Biochemist: The target is a bacterial pentapeptide repeat-containing protein, or possibly one domain of it. Its sequence is: MVPYGRNLSTNCSGIELIEEDLSYTNLEEFDLSKANLQKTDLSYANLRGADLSEASLQGANLRGADLTGAYLNRTNLQGADLDGAALEYVDLSTSIYNEETIWTKGFSPNDDTGLEESFGNILD

The starting minibinder, 80 residues long, is: DDEEIYEIIKEAFEALTGKKKYGITIIFDDGKITITIKDIDGDYTFTFTVEVSPGESSEEIVKKLLEVILRYAARIAKQQ

In silico complex, binder last:
């Protein structure tokens, strides 16, 4: 019996997909929270509104992916390639990234964090 | 129970790939679930088998099947 109010067809929380090829897939509004997506190819994937909270995307390929409105709370983006990705309406204030993380042209991960020039999302 | 799992997996595959011309066969037999995905307009047929433990919930089973289907879905999407 499916729990009330849940859509199990998109519940992929905690899934292990390290180094898999998920390019061009439609993952719109999927629950990928806590997923291990390290080094996964998500290029050109539709991730609009997807829940990636607490997921690891370390080293993942997100080139051209649509992350509009995705939840990236405490998401590990260290070394991820986001060049060409759509990042409108995302909150990166608790995401983890480093100098190897590649951002889409013209994007700054600190646009919504206020006046503090901080590396709070980068581990020293 | 089996029919419910089948419909959930079918919906997930349609959502993941956007493909509408395919067949998914899920066979539940002897503690194993075998998934066959066939492109109706093409020649591709993929078959996977997943072991299911006695007492696993529908949610646990669906998650295992989604993991397999996700690995396959990218191959389908690239055929466009």
């Amino acid at each position: 019996m499916v729990p009330y109010g849940r859509n199990l067809s998109t519940n992929c929380s905690g899934i292990e997909l390290i180094e898999e090829d998920l390019s061009y897939t439609n993952l719109e509004e999927f629950d990928l929270s806590k997923a291990n997506l390290q080094k996964t190819d998500l290029s050109y994937a539709n991730l609009r509104g997807a829940d990636l909270s607490e997921a690891s995307l370390q080293g993942a390929n997100l080139r051209g992916a649509d992350l509009t409105g995705a939840y990236l709370n405490r998401t590990n983006l260290q070394g991820a390639d986001l060049d060409g990705a759509a990042l409108e309406y995302v909150d990166l204030s608790t995401s983890i990234y480093n100098e190897e993380t590649i951002w889409t042209k013209g994007f700054s991960p600190n646009d919504d964090t206020g006046l503090e020039e901080s590396f709070g999302n980068i581990l020293d | 129970d089996d029919e419910e799992i089948y419909e959930i997996i079918k919906e997930a595959f349609e959502a993941l790939t956007g493909k509408k011309k395919y067949g998914i066969t899920i066979i539940f037999d002897d503690g194993k679930i075998t998934i066959t995905i066939k492109d109706i307009d093409g020649d591709y047929t993929f078959t996977f088998t997943v072991e299911v433990s006695p007492g696993e919930s529908s949610e646990e089973i669906v998650k295992k099947l989604l993991e397999v289907i996700l690995r396959y879905a990218a191959r389908i999407a690239k055929q466009q």

Where does it sit?

Structural biologist: Its two helices lie against the target's loops between N7 and F30. Every structure and outcome here comes from prediction, with nothing measured in a lab.

Biochemist: What does E67->V do in the binder's second helix?

Structural biologist: Predicted affinity increases, making this the incumbent. Glutamate rests on the target's I15, while valine reaches both I15 and L17, a greasy patch that probably prefers an uncharged partner. The binder's first helix also trades some contacts.

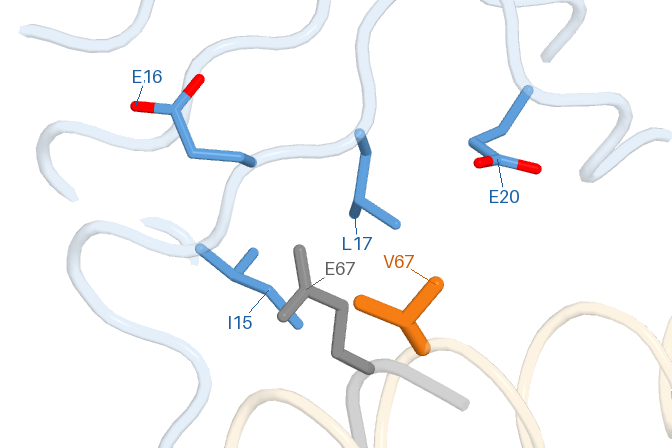
E67->V near the target's I15 and L17, with the old side chain gray, the new one orange and target residues blue. Dashes in these pictures mark polar contacts in a single prediction; some don't hold up in repeat predictions, and the text doesn't count them.

Biochemist: And L16->E/K78->N, one in each helix?

Structural biologist: Predicted affinity decreases sharply, and the model cannot place the binder reliably. L16 lies against the target's F30, while K78 forms a salt bridge with its D21 and touches Y24. Either charging the leucine site or losing that bridge could be responsible.

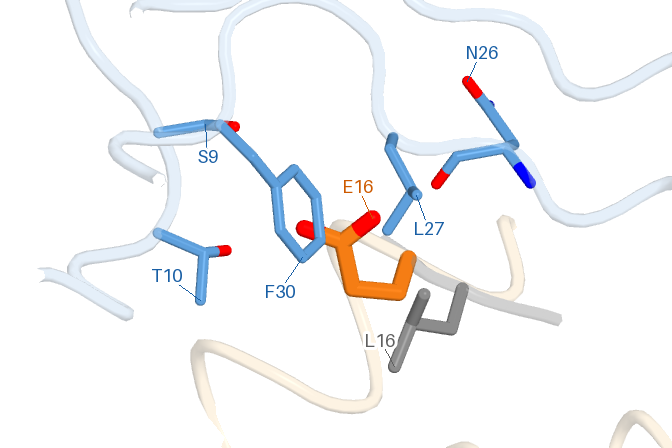
L16->E laid onto the earlier design's pose, near the target's L27 and F30.

Biochemist: What about L70->V in the second helix?

Structural biologist: It brings a large decrease in predicted affinity, with no dependable pose. Leucine meets the target's L17. Valine is shorter and less suited to helices, so it may leave that hydrophobic patch unfilled.

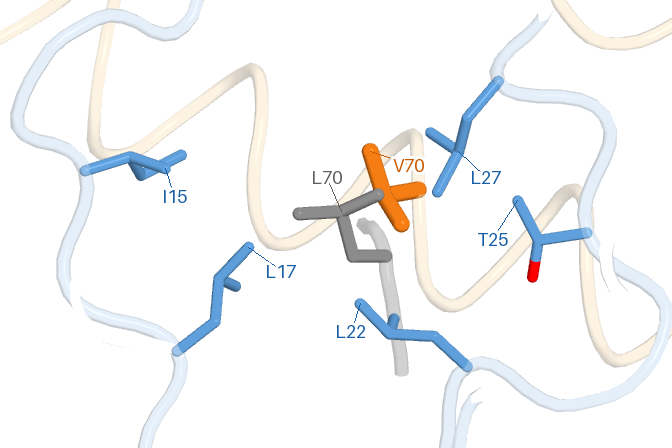
L70->V near the target's I15, L17 and L22.

Biochemist: How does L16->I fare?

Structural biologist: Predicted affinity is about the same, so the incumbent stays. Both isomers offer a hydrophobic surface to the target's F30. Elsewhere, the binder's K63 gains a hydrogen bond to the target's S13 backbone, while its A15 leaves F30.

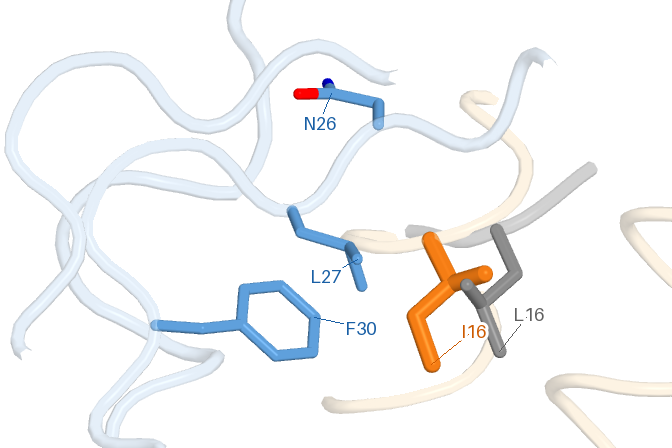
L16->I near the target's N26, L27 and F30.

Biochemist: And Y22->F, in the binder's first strand?

Structural biologist: Predicted affinity increases, and the change is kept. Neither ring touches the target consistently. The binder's K63 gains that bond to the S13 backbone, but it did so in the previous trial without benefit, so the contacts don't explain the gain.

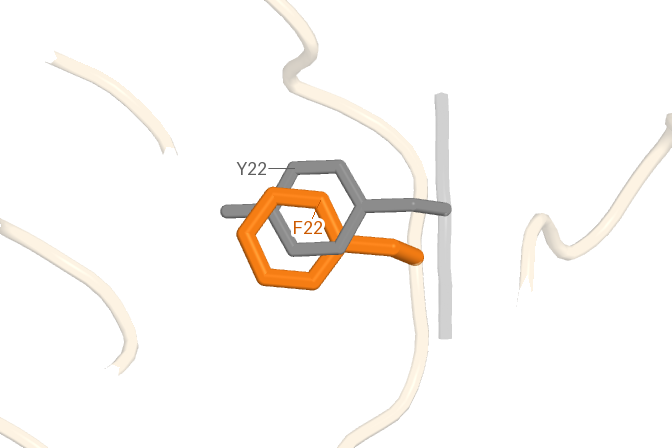
Y22->F, with no target residue close enough to draw.

Biochemist: What happens with E11->K in the first helix?

Structural biologist: Predicted affinity holds steady, and E11 stays. Glutamate only grazes the target's L8 and S9, and lysine its S9 and T10, perhaps too lightly for charge to matter.

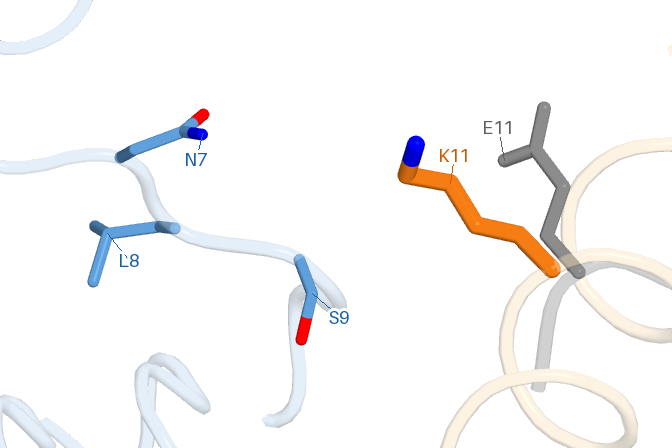
E11->K near the target's N7, L8 and S9.

Biochemist: And A15->K/L16->I, side by side in that helix?

Structural biologist: The pair increases predicted affinity and becomes the incumbent. Alanine touches only the target's F30. Lysine extends across T10, E28 and F30, hydrogen bonds to the E28 backbone, and uses its own backbone to bond with N26. I16 keeps F30 and adds T25 and a backbone-to-backbone bond with N26. The binder's I8 and A12 also settle against S9. L16->I alone was neutral earlier, which suggests lysine matters, though the two may cooperate.

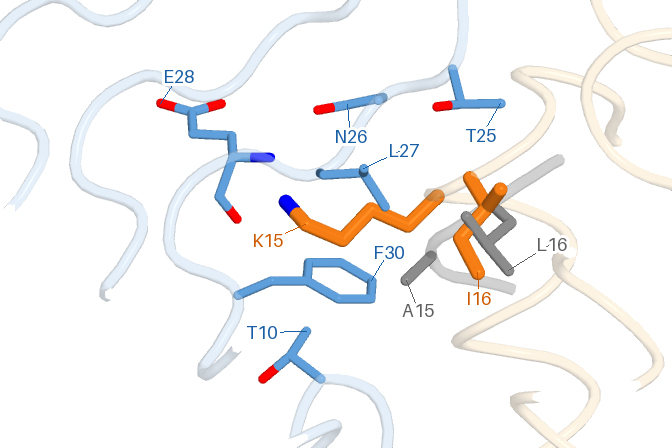
A15->K/L16->I near the target's T10, T25, N26, E28 and F30.

Biochemist: What does E11->K do on this background?

Structural biologist: It leaves predicted affinity essentially unchanged and is not kept. Either side chain now rests on the target's S9, which has no charge to favor one over the other.

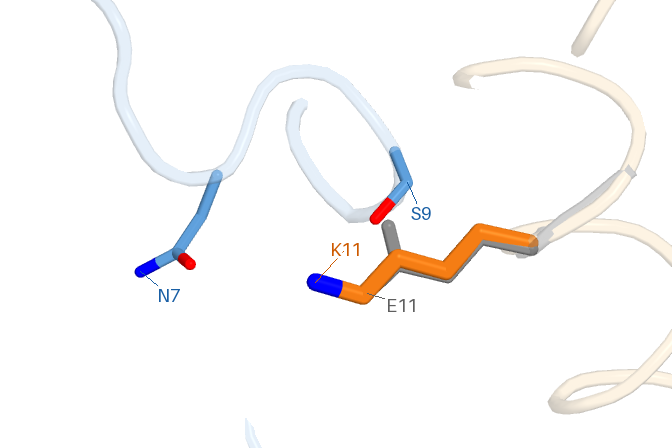
E11->K near the target's N7 and S9.

Biochemist: And K15->E?

Structural biologist: Predicted affinity decreases greatly, and the pose shifts. Glutamate touches the target's S9 and F30 but loses lysine's contacts with T10, N26 and E28, while the binder's I8 and A12 lift off. A carboxylate cannot donate lysine's hydrogen bond, and E28 may repel it.

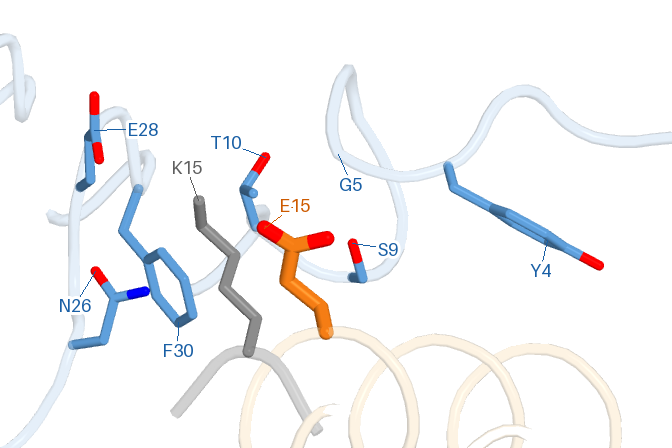
K15->E near the target's S9, T10, E28 and F30.

Biochemist: How about E11->K/V68->I?

Structural biologist: There is no real change in predicted affinity, so neither is adopted. Position 11 still lies on the target's S9, and position 68, in the second helix, has no lasting target contact with either side chain.

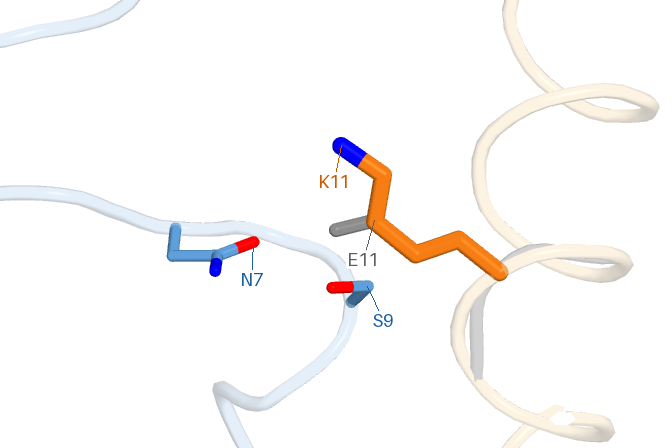
The E11->K change of this pair, near the target's N7 and S9.

Biochemist: What follows from I16->A?

Structural biologist: Predicted affinity decreases, so isoleucine stays. Alanine keeps the backbone bond with the target's N26 but no longer reaches T25 or F30. The binder's second helix also loses contacts with L8, S13 and L17, suggesting that bulk here helps seat both helices.

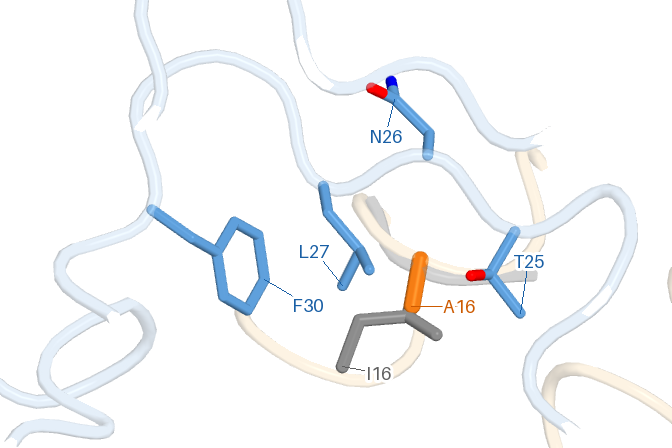
I16->A near the target's T25, N26 and F30.

Biochemist: And A77->I, late in the second helix?

Structural biologist: Here predicted affinity increases, giving a new incumbent. Alanine just brushes the target's Y24, whereas isoleucine packs against Y24 and T25. The larger side chain probably buries surface that a methyl group leaves exposed.

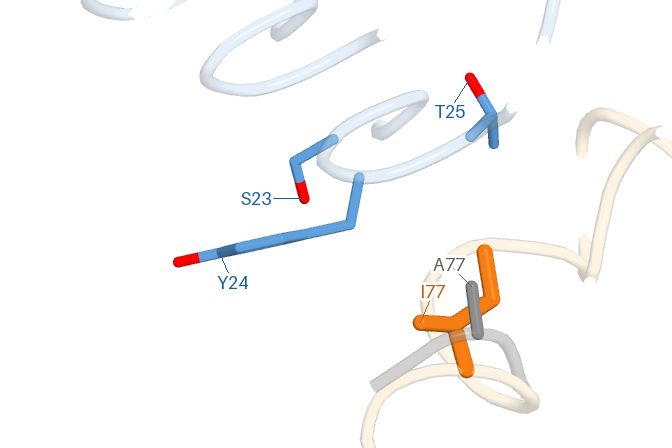
A77->I near the target's S23, Y24 and T25.

Biochemist: What about K15->D?

Structural biologist: Predicted affinity decreases, and lysine remains. Aspartate preserves the backbone bond to the target's N26 but gives up T10, E28 and F30. Its short reach and negative charge both seem ill suited to this spot.

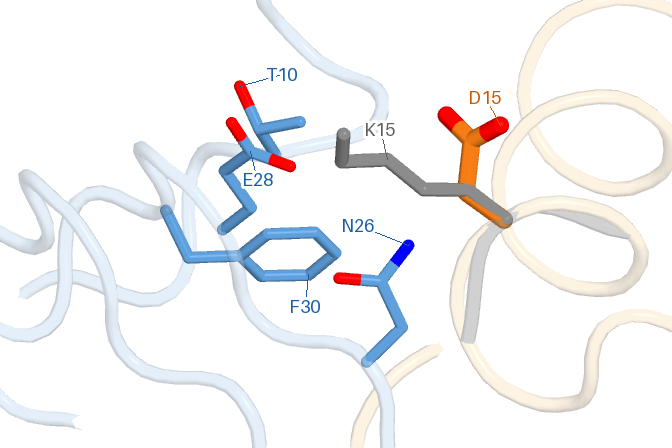
K15->D near the target's T10, N26, E28 and F30.

Biochemist: And R71->K/A73->V in the second helix?

Structural biologist: The decrease in predicted affinity is large, so the incumbent stands. Arginine forms a salt bridge with the target's E20, while lysine touches L17 and E20 without one. Valine presses on T25, which alanine only skims, and the binder's K78 leaves Y24. The lost bridge or crowding by valine could be the cause, but this trial cannot separate them.

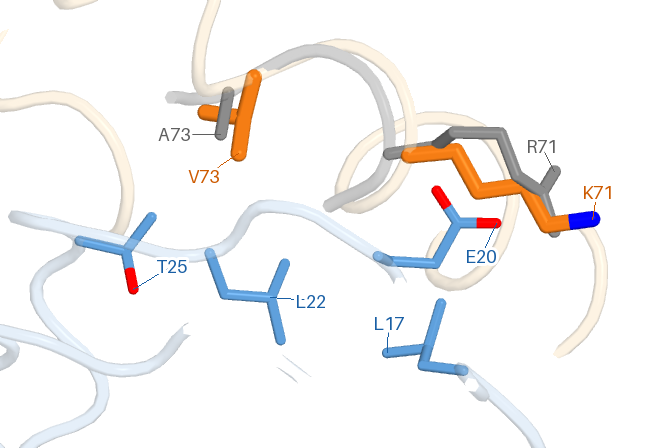
R71->K/A73->V near the target's L17, E20 and T25.

Biochemist: What if I16->L restores the starting residue?

Structural biologist: That decreases predicted affinity, and isoleucine is retained. Leucine keeps the target's F30 and the backbone bond with N26, but exchanges T25 for L27. The isomers were equivalent earlier, so the preference apparently depends on context, perhaps the binder's neighboring K15.

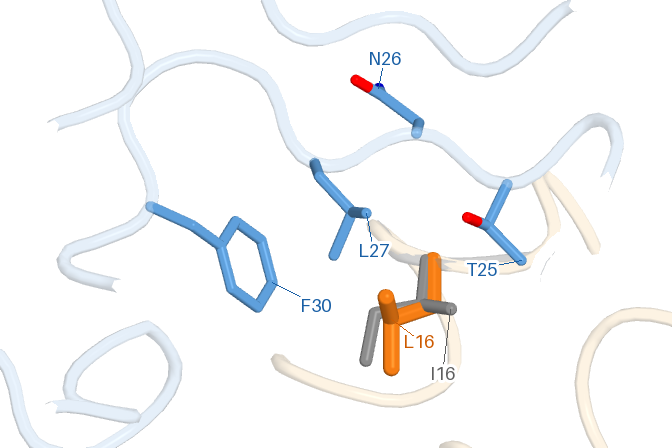
I16->L near the target's T25, L27 and F30.

Biochemist: And K21->D, in a binder loop?

Structural biologist: Predicted affinity stays level, and the change is set aside. Neither residue holds a contact with the target, which likely explains why reversing the charge is tolerated.

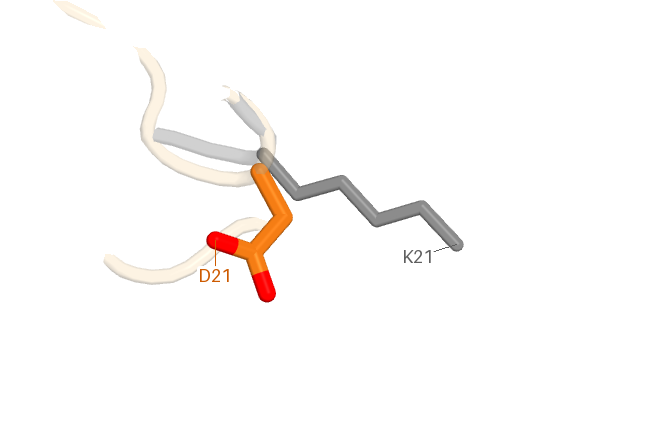
K21->D, with no target residue close enough to draw.

Biochemist: What does F46->Y do in the third strand?

Structural biologist: Predicted affinity is much the same, so phenylalanine stays. Neither ring engages the target consistently, and the added hydroxyl finds no steady partner there.

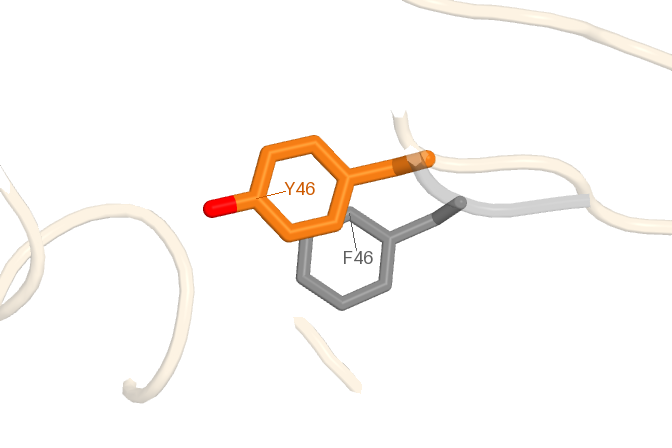
F46->Y, with no target residue close enough to draw.

Biochemist: Which design comes out best overall?

Structural biologist: The one carrying A15->K/L16->I/Y22->F/E67->V/A77->I. Its predicted affinity is far above the starting design's, and its interface is modelled with confidence. Its sequence is: DDEEIYEIIKEAFEKITGKKKFGITIIFDDGKITITIKDIDGDYTFTFTVEVSPGESSEEIVKKLLVVILRYAARIIKQQ

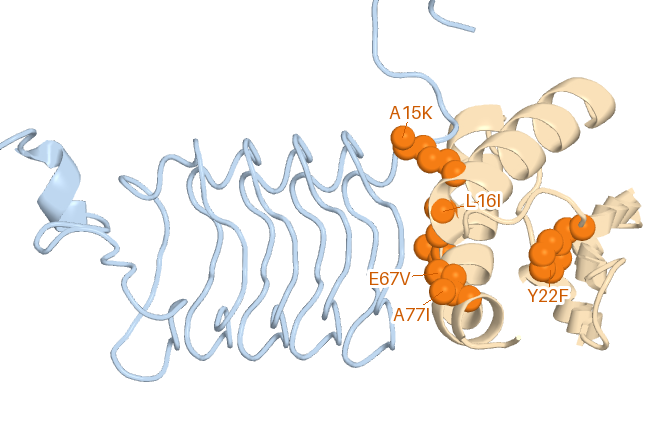
The final complex, with the target pale blue, the binder pale orange and the side chains that differ from the start as orange spheres.

Biochemist: So what does this target want from a binder?

Structural biologist: The predictions favor hydrophobic contacts from both helices, flanked by positive charges. In the binder's first helix, that means lysine at 15 reaching the target's E28 and F30, with isoleucine at 16 against T25 and F30. In the second, it means valine at 67 on the target's I15, leucine at 70 on L17 and L22, and isoleucine at 77 on Y24 and T25.

The binder's R71 and K78 form salt bridges with the target's E20 and D21 and look worth keeping, though each was changed only as part of a pair. Phenylalanine is preferred to tyrosine at binder position 22 for unclear reasons, while 11, 21, 46 and 68 tolerate the changes tried. The predictions argue against acidic residues at binder position 15 and smaller side chains at 16 or 70, and, less certainly, against glutamate at 16 or extra bulk at 73.